# An antibody Fv against the flagellar protein FliT

The starting design is an antibody Fv that sits across a loop and the neighbouring helices of FliT from a Solirubrobacterales bacterium. Nothing here is measured experimentally; structures and binding effects are computational predictions.

Target: MSSAEHGTQQAQTAPYEALARMIERELELTCTRDYEALESLKAEREALIASLPATPPASARAALQRAALMNKRVEIEILRVREALLLDAANVERVGRMARGYSPPRQERRHVEASA

Starting design: VH: QVQLVQSGAEVKKPGASVKVSCKASGYTSGLALLSWVRQAPGQGIEWMGWIIPLINIANYAQKVQGRVTMTTDRSTSTAYMDLRSLRSDDTAVYYCARNGGSDDFDSFYDDGMEVWGQGTTVTVSS VL: DVVMTQSPLSLPVTLGQPASISCRSSQSLLDSDGNTALNWFQQRPGQSPRRLIYKASNRDSGVPDRFSGSGSGTDFTLKISRVEAEDVGFYYCMQNLQKPITFGGGTKVEIK

In silico complex, binder last:
């Protein structure tokens, strides 16, 4: 491979490798719920996307496969956070009802009905 | 074979927005690169952008940057192109196009617009 | 932007005769994998485009063997060895190496 061809291949592939690394950072920041850092990442994301060539070259396959895997993990983590918030909201409602000393409807049947 | 079915024709006034849908049927979904292009009456074909749904990345032509949003709903295998602040020179047939392969990752490398939707005519007139 | 220049703009052809359409790019279309990022499309009257050729010379599945693509670098040719009535329509070359993706202006093929 000539120096010119090697340099061209690297230039077309490197933005996709950077994209994969950025999504890995996004996963880390999502896991630690660092929303300020996630907001800062938006600008880096936009700049990186603007630098992408028209189509991914075949040499970017590994980087794009890694990016897709990391993005799935980000999506899973977002679902975990949302589910935890929903459970916390349900627990606050249950605790609030118990604290009033009321004769409540059956709290556990509401939970059992929604889940297996 | 993969088929792309687009939403029906639209008539809009300048300043309005249009949202064109593109539903994939058959075996493909996910990582395939999906392009949007348009063809003004009696004119050639102009690229508007592409989206890679699995990594949630869209890349827009500079000419429409800021006015276009491309999204997908993977649960319905449907892509959307939302074009805002319409002008008379946005009058065109809008097409979605993608690789027709069955392997989402392998479709990655062949984005030569193998499979095309039937087109959606958008007319912008006062 | 990579400019794609097609010629001729109009190509009247007698049934059964060959047709040849030229496409020139303003820069090389060789990608980092050694492939040429040039595609040919056919658009029949009232229909959406259909890809005929990818990577300069590879015929898509279901495309008749009377269609062939050739060329490298910046000069490309689509040939139809014997034009049939169903070949009437517009033909476009497209490069997908550089953003924005760009098409040639089109060549109208018609039977005289």
């Amino acid at each position: 491979m000539s120096s010119a061809e090697h340099g061209t291949q690297q230039a077309q592939t490197a933005p996709y490798e950077a994209l994969a690394r950025m999504i890995e950072r996004e996963l880390e920041l999502t896991c630690t719920r660092d929303y300020e850092a996630l907001e800062s990442l938006k600008a880096e994301r936009e700049a990186l996307i603007a630098s992408l060539p028209a189509t991914p070259p075949a040499s970017a396959r590994a980087a794009l496969q890694r990016a897709a895997l990391m993005n799935k993990r980000v999506e899973i983590e977002i679902l975990r956070v949302r589910e935890a918030l929903l459970l916390d909201a349900a627990n606050v409602e249950r605790v609030g009802r118990m604290a009033r000393g009321y004769s409540p409807p059956r709290q556990e049947r509401r939970h059992v009905e929604a889940s297996a | 074979q993969v088929q792309l079915v687009q939403s029906g024709a639209e008539v809009k006034k300048p300043g309005a927005s249009v949202k064109v849908s593109c539903k994939a049927s058959g075996y493909t979904s996910g990582l395939a690169l999906l392009s949007w292009v348009r063809q003004a009456p009696g004119q050639g074909i102009e690229w508007m952008g592409w989206i890679i749904p699995l990594i949630n990345i869209a890349n827009y032509a500079q000419k429409v940057q800021g006015r276009v949003t491309m999204t997908t709903d993977r649960s319905t295998s449907t892509a959307y192109m939302d074009l805002r602040s319409l002008r008379s020179d946005d009058t065109a047939v809008y097409y979605c196009a993608r690789n027709g392969g069955s392997d989402d990752f392998d479709s990655f490398y062949d984005d030569g617009m193998e499979v095309w939707g039937q087109g959606t005519t958008v007319t912008v007139s006062s | 932007d990579v400019v794609m220049t097609q010629s001729p703009l109009s190509l009247p052809v007698t049934l059964g005769q060959p047709a040849s359409i030229s496409c020139r790019s303003s820069q090389s279309l060789l990608d980092s994998d050694g492939n040429t990022a040039l595609n040919w499309f056919q658009q029949r009257p009232g229909q959406s485009p259909r890809r005929l050729i990818y990577k300069a010379s590879n015929r898509d599945s279901g495309v008749p063997d009377r269609f062939s693509g050739s060329g490298s670098g910046t000069d490309f040719t689509l040939k139809i060895s014997r034009v049939e009535a169903e070949d009437v329509g517009f033909y476009y070359c497209m490069q997908n190496l550089q953003k924005p993706i760009t098409f040639g202006g089109g060549t109208k093929v018609e039977i005289k």

Heavy- and light-chain residues carry H: and L:, target residues have no prefix, and numbering is sequential along each chain.

H:Trp50, L:Asn96 and L:Lys99 hydrogen-bond to the target's Ala50–Thr55 stretch. CDR-H2 lies against Leu19, Ile49, Ala67 and Ala68, CDR-H3 covers Pro56, Arg61 and Leu64, and CDR-L1 reaches Gln9 and Gln12. Each variant is built on the baseline, the best design so far.

## Around Gln12 and the target loop

With tryptophan in place of L:Leu97, the Fv is expected to bind more tightly. The leucine only grazes Gln12 and Ala54, whereas the indole packs against Gln12, probably because it reaches farther and offers a broad face. This variant becomes the baseline.

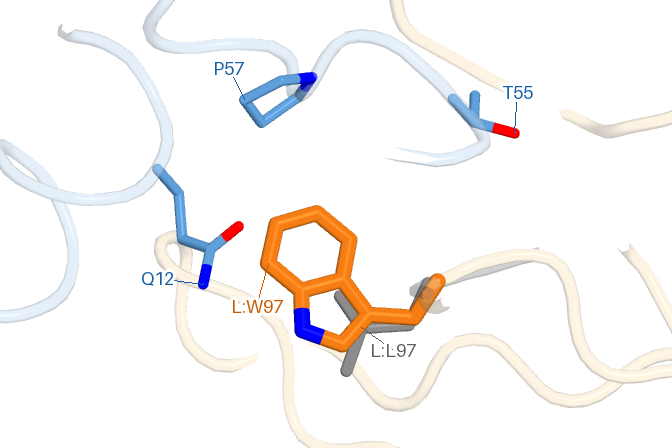
Tryptophan in place of L:Leu97 near Gln12, Thr55 and Pro57, with the old side chain gray, the new one orange and target residues blue. The close-ups each come from a single predicted structure, whose polar contacts are dashed; a bond that most other predictions lack is treated as absent in the text.

The next variant has tyrosine in place of H:Leu33, arginine for H:Ile52, phenylalanine for L:Asn96 and leucine for L:Gln98. The bottom line is poorer predicted binding. H:Arg52 gains Pro56 packing and a hydrogen bond to the Ala54 backbone, but H:Trp50 loses its own bond there. Position H:33 comes off Pro56 and L:Trp97 off Gln12, suggesting that the added bulk displaces existing contacts. The baseline stays.

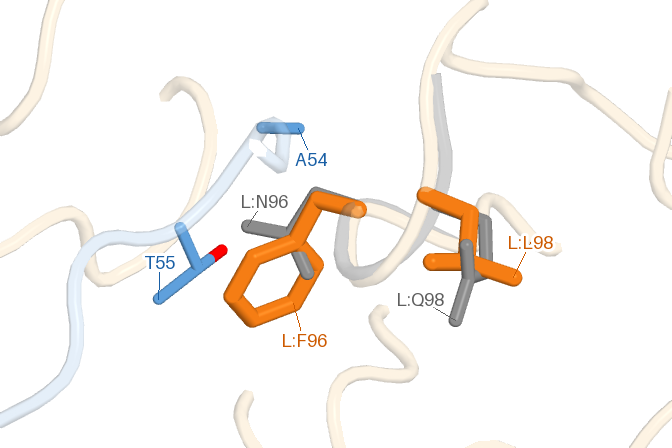
Phenylalanine for L:Asn96 and leucine for L:Gln98 beside Ala54 and Thr55, with the old binder laid onto the new pose.

With aspartate in place of H:Leu54, phenylalanine for H:Tyr109, tyrosine for L:Ala37 and leucine back for L:Trp97, predicted binding improves. Without the hydroxyl, the H:109 ring moves from Ala58 to Pro56 and Leu64, a suitably nonpolar patch. L:Tyr37 reaches Thr55, which alanine does not, and H:Asp54 keeps the backbone hydrogen bond to Asn71. Gln12 loses the indole but gains hydrogen bonds from L:Asp31 and L:Ser32. No single substitution can take the credit, and all four carry forward.

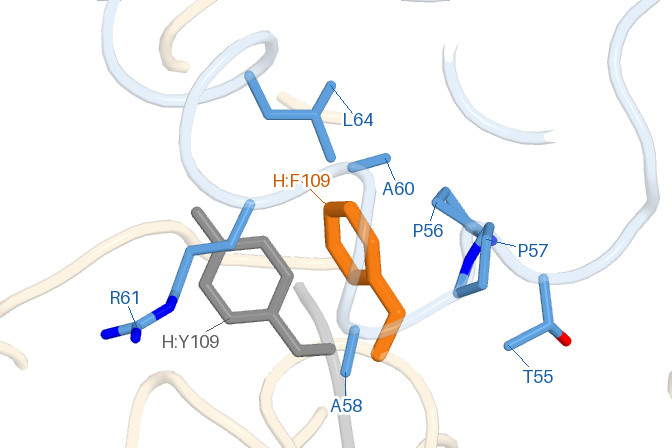
Phenylalanine in place of H:Tyr109 among Thr55, Pro56, Ala58, Arg61 and Leu64.

## CDR-H2 and the target helices

With asparagine in place of H:Asp54, tryptophan for H:Ile57, valine for H:Asn59 and tyrosine for H:Phe109, the Fv is expected to bind far less tightly. No reliable pose emerges, so the new contacts cannot be read. Tyrosine at H:109 is accommodated in the starting design, which makes crowding of Leu19 and Ile49 by the tryptophan a likelier, though unproven, cause. None is kept.

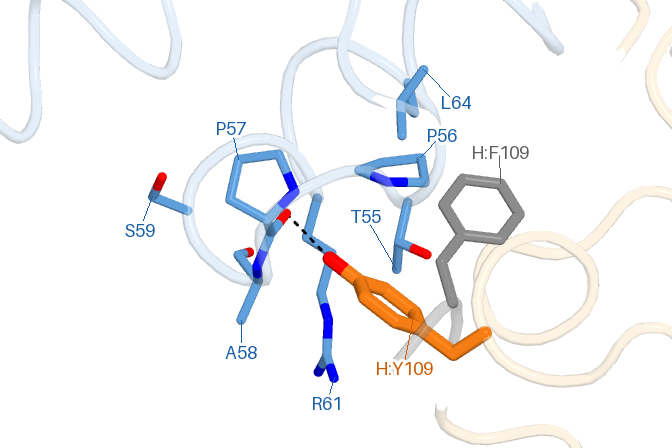
Tyrosine in place of H:Phe109, with Pro56, Ala58, Arg61 and Leu64 drawn.

Another variant puts leucine in place of H:Pro53, threonine for H:Asn56, tyrosine for H:Asp106 and isoleucine for L:Leu97. The net result is much poorer predicted binding. Both H:55 and H:56 lose their backbone hydrogen bonds to Arg45, and H:106 trades its Arg61 salt bridge for packing and a hydrogen bond. Removing a proline and adding a β-branched residue may reshape CDR-H2, which a new H:Asn59 bond to Ile49 does not appear to offset. The baseline stands.

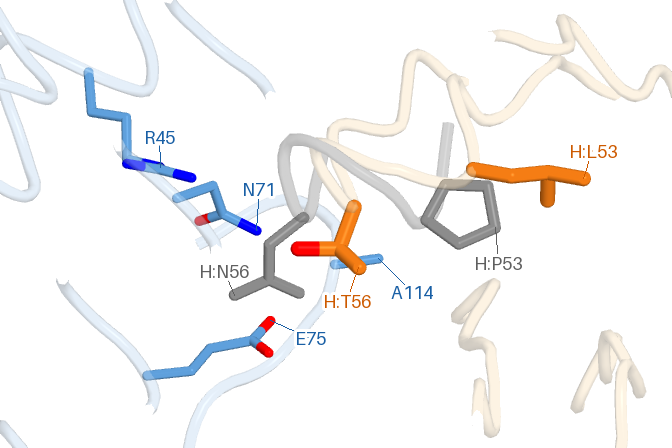
Threonine for H:Asn56 and leucine for H:Pro53, with Arg45, Asn71 and Glu75.

## CDR-L1 and contacts across both chains

With leucine alone in place of L:Asp33, predicted binding is essentially unchanged. The leucine packs on Gln12, which the aspartate only brushes, but L:Asp31 loses its hydrogen bond to that glutamine. The two effects seem to cancel, and the aspartate stays.

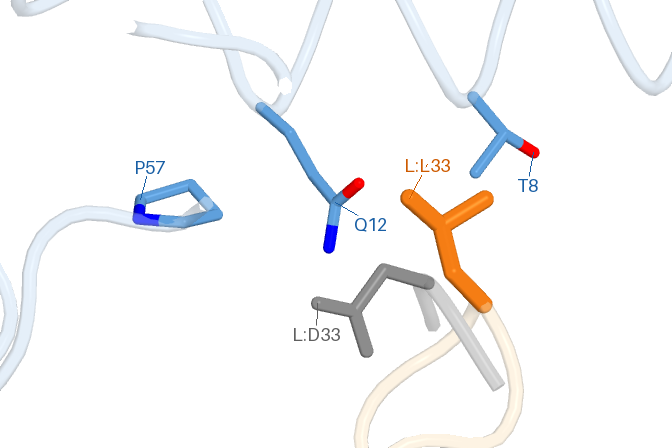
Leucine in place of L:Asp33 near Thr8, Gln12 and Pro57.

With leucine in place of each of H:Ile55, L:Asp33 and L:Tyr37, plus isoleucine for L:Lys99, the Fv should bind less tightly in the model. H:Leu55 preserves the contacts with Arg45, Ala67 and Ala68, and L:Leu33 finds Ala58, but L:Leu37 no longer holds Thr55. The lysine hydrogen-bonds to the backbone of Ile49, Ala50 and Leu52, where a helix ends and would be expected to expose carbonyls. Isoleucine packs on Ala54 and Thr55 but has no amine to offer them. H:Trp50 also loses its bond to Ala54, and the variant is dropped.

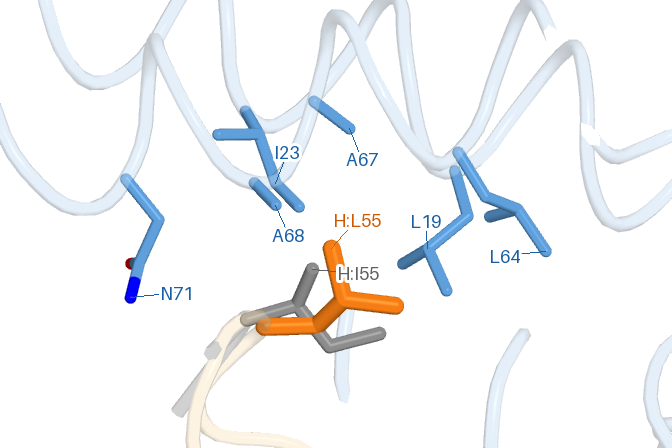
Leucine in place of H:Ile55 among Leu19, Ile23, Ala67 and Ala68.

For valine in place of H:Leu31, asparagine for H:Phe105 and tyrosine for L:Gln98, the upshot is about the same predicted binding. The smaller heavy-chain residues draw back from Leu64 and Arg61 respectively, the H:Asp106 salt bridge goes, and L:98 still only skims Ala54. New packing of H:Ile55 on Ile23 may compensate. The baseline is retained.

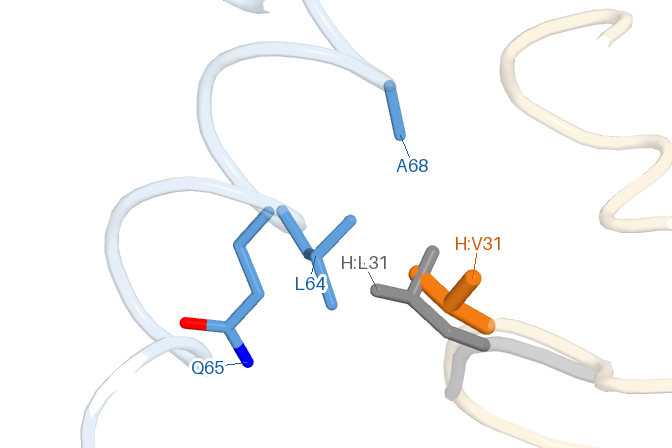
Valine in place of H:Leu31 beside Leu64, Gln65 and Ala68.

With tyrosine in place of H:Asp54, asparagine for L:Asp33, serine for L:Tyr37 and aspartate for L:Asn96, predicted binding deteriorates. H:54 keeps its backbone bond to Asn71, and L:Asn33 gains a hydrogen bond to Gln9. Thr55, however, loses both the tyrosine's packing and its hydrogen bonds with L:96, which now merely rests against it. That looser hold plausibly explains the decline. Nothing carries forward.

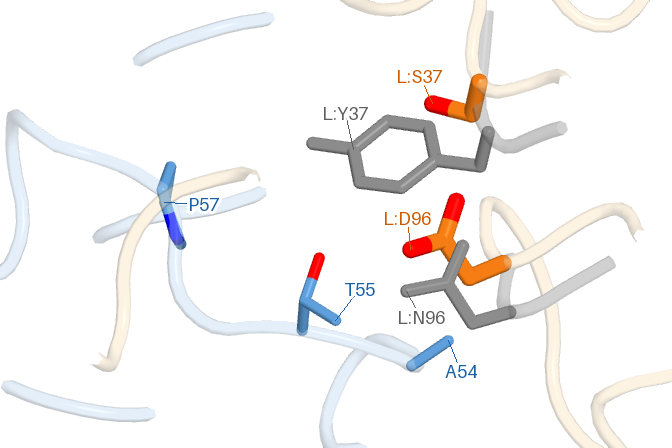
Aspartate for L:Asn96 and serine for L:Tyr37 near Ala54, Thr55 and Pro57.

## The Pro56, Arg61 and Leu64 surface

With arginine in place of H:Leu31, serine for H:Pro53 and valine for H:Asp106, much weaker binding is expected. The complex has no dependable pose, so contacts cannot explain the result. The set puts a charge where leucine meets Leu64, removes Arg61's acidic partner and may loosen CDR-H2. It is discarded.

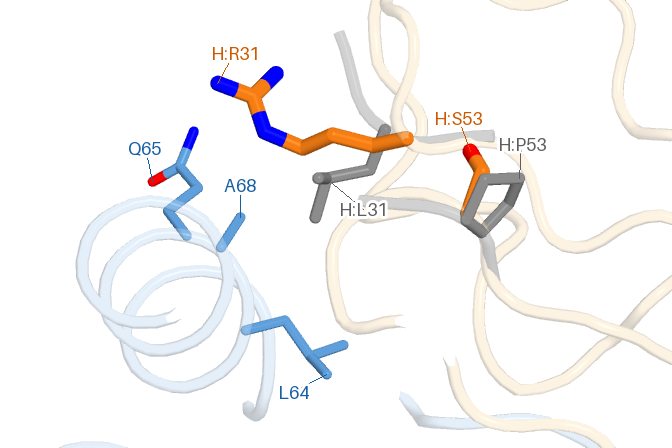
Arginine for H:Leu31 and serine for H:Pro53, laid onto the earlier design's pose, with Leu64, Gln65 and Ala68.

Take arginine in place of H:Phe109, phenylalanine for both L:Tyr37 and L:Leu97, and proline for L:Ile101. The bottom line is weaker predicted binding. Arginine makes no lasting contact, probably because its charge suits Pro56 and Leu64 poorly, although H:Phe108 moves onto Leu64. L:Phe37 loses Thr55, hinting that the tyrosine's hydroxyl helps, and L:101 eases away from Ala54. The baseline holds.

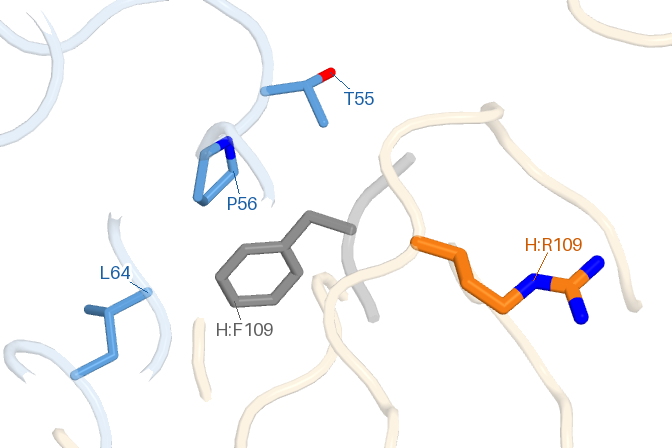
Arginine in place of H:Phe109, with Thr55, Pro56 and Leu64.

With asparagine in place of H:Phe105, isoleucine for H:Phe109 and histidine for L:Asn96, predicted binding stays about level. H:Asn105 hydrogen-bonds to Arg61 instead of packing on it, H:Ile109 only grazes Pro56 and Leu64, and L:His96 gives up the Thr55 bonds. New packing by H:Leu31 on Ala68, H:Ile55 on Leu64 and H:Phe108 on Arg61 may make up the difference. These substitutions are not adopted.

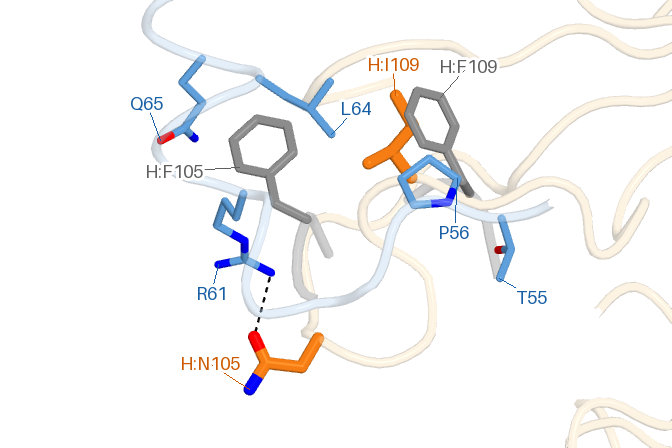
Isoleucine for H:Phe109 and asparagine for H:Phe105 around Pro56, Arg61 and Leu64.

## Around Ile49 and Gln65

With valine in place of H:Ile57, tyrosine for H:Phe105 and histidine for H:Phe108, the Fv is expected to bind more tightly. Valine still packs on Leu19 and Ile49, so a smaller aliphatic group seems sufficient. The H:105 ring shifts from Arg61 to Gln65, adding a backbone hydrogen bond, and H:His108 brushes Arg61 where phenylalanine has no stable contact. The Gln65 contact may outweigh the loss of the H:Asp106 salt bridge and the L:Ser32 bond to Gln12. All three enter the baseline.

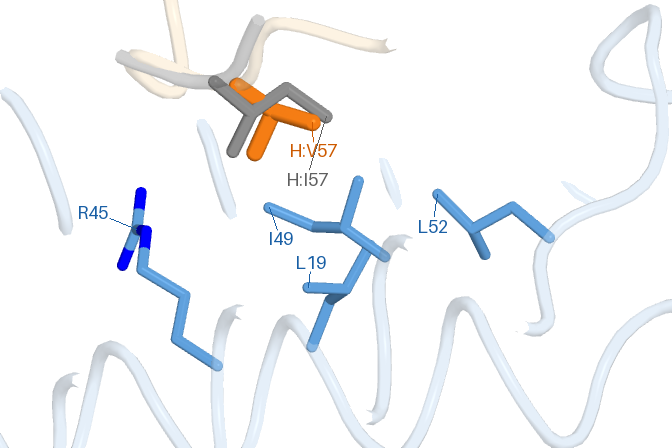
Valine in place of H:Ile57 among Leu19, Arg45, Ile49 and Leu52.

For serine in place of H:Leu31, isoleucine for H:Tyr105, leucine for L:Ser32 and tyrosine for L:Lys99, the verdict is far poorer predicted binding. No trustworthy pose is found. The replaced residues contact Leu64, Gln65, Thr8 and the backbone of Ala50 and Leu52, so several supports may fail together. The variant is set aside.

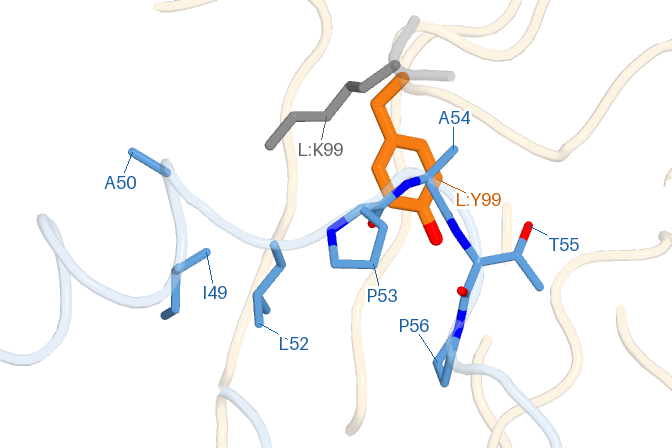
Tyrosine in place of L:Lys99 beside Ala50, Leu52 and Ala54, with the variant laid onto the earlier design's pose.

## What FliT wants from a binder

The best design differs from the start by H:Asp54, H:Val57, H:Tyr105, H:His108, H:Phe109 and L:Tyr37. It has a confidently modelled interface and is predicted to bind far better.

Final design: VH: QVQLVQSGAEVKKPGASVKVSCKASGYTSGLALLSWVRQAPGQGIEWMGWIIPDINVANYAQKVQGRVTMTTDRSTSTAYMDLRSLRSDDTAVYYCARNGGSDDYDSHFDDGMEVWGQGTTVTVSS VL: DVVMTQSPLSLPVTLGQPASISCRSSQSLLDSDGNTYLNWFQQRPGQSPRRLIYKASNRDSGVPDRFSGSGSGTDFTLKISRVEAEDVGFYYCMQNLQKPITFGGGTKVEIK

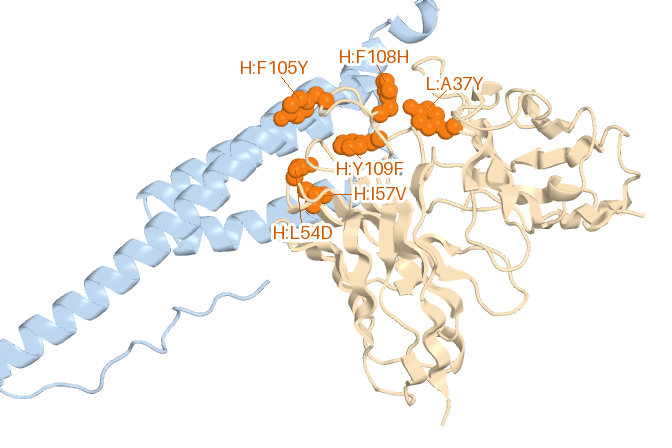
The whole final complex, with the target pale blue, the binder pale orange and side chains that differ from the start as orange spheres.

Most substitutions come in groups, so individual preferences are inferences. Along the target loop, the predictions favor hydrogen-bond donors facing the backbone, namely L:Lys99 at Ala50 and Leu52 and H:Trp50 at Ala54. Thr55 is best served by L:Tyr37 and L:Asn96, though the asparagine can be replaced when other contacts shift.

On the helices, they favor aliphatic side chains at H:31, H:55 and H:57, against Leu64, Ala67, Ala68, Leu19 and Ile49. Phenylalanine at H:109 suits Pro56 and Leu64, and tyrosine at H:105 suits Gln65. CDR-H2 should keep its backbone bonds to Arg45 and Asn71, with H:Arg74 pairing with Glu75. The Arg61 salt bridge looks dispensable, and Gln12 accepts either packing or hydrogen bonding.

The predictions argue against replacing H:Pro53, L:Tyr37 or L:Lys99, against a bulky ring at H:57, and against positive charge at H:31 or H:109, where the binder meets Leu64.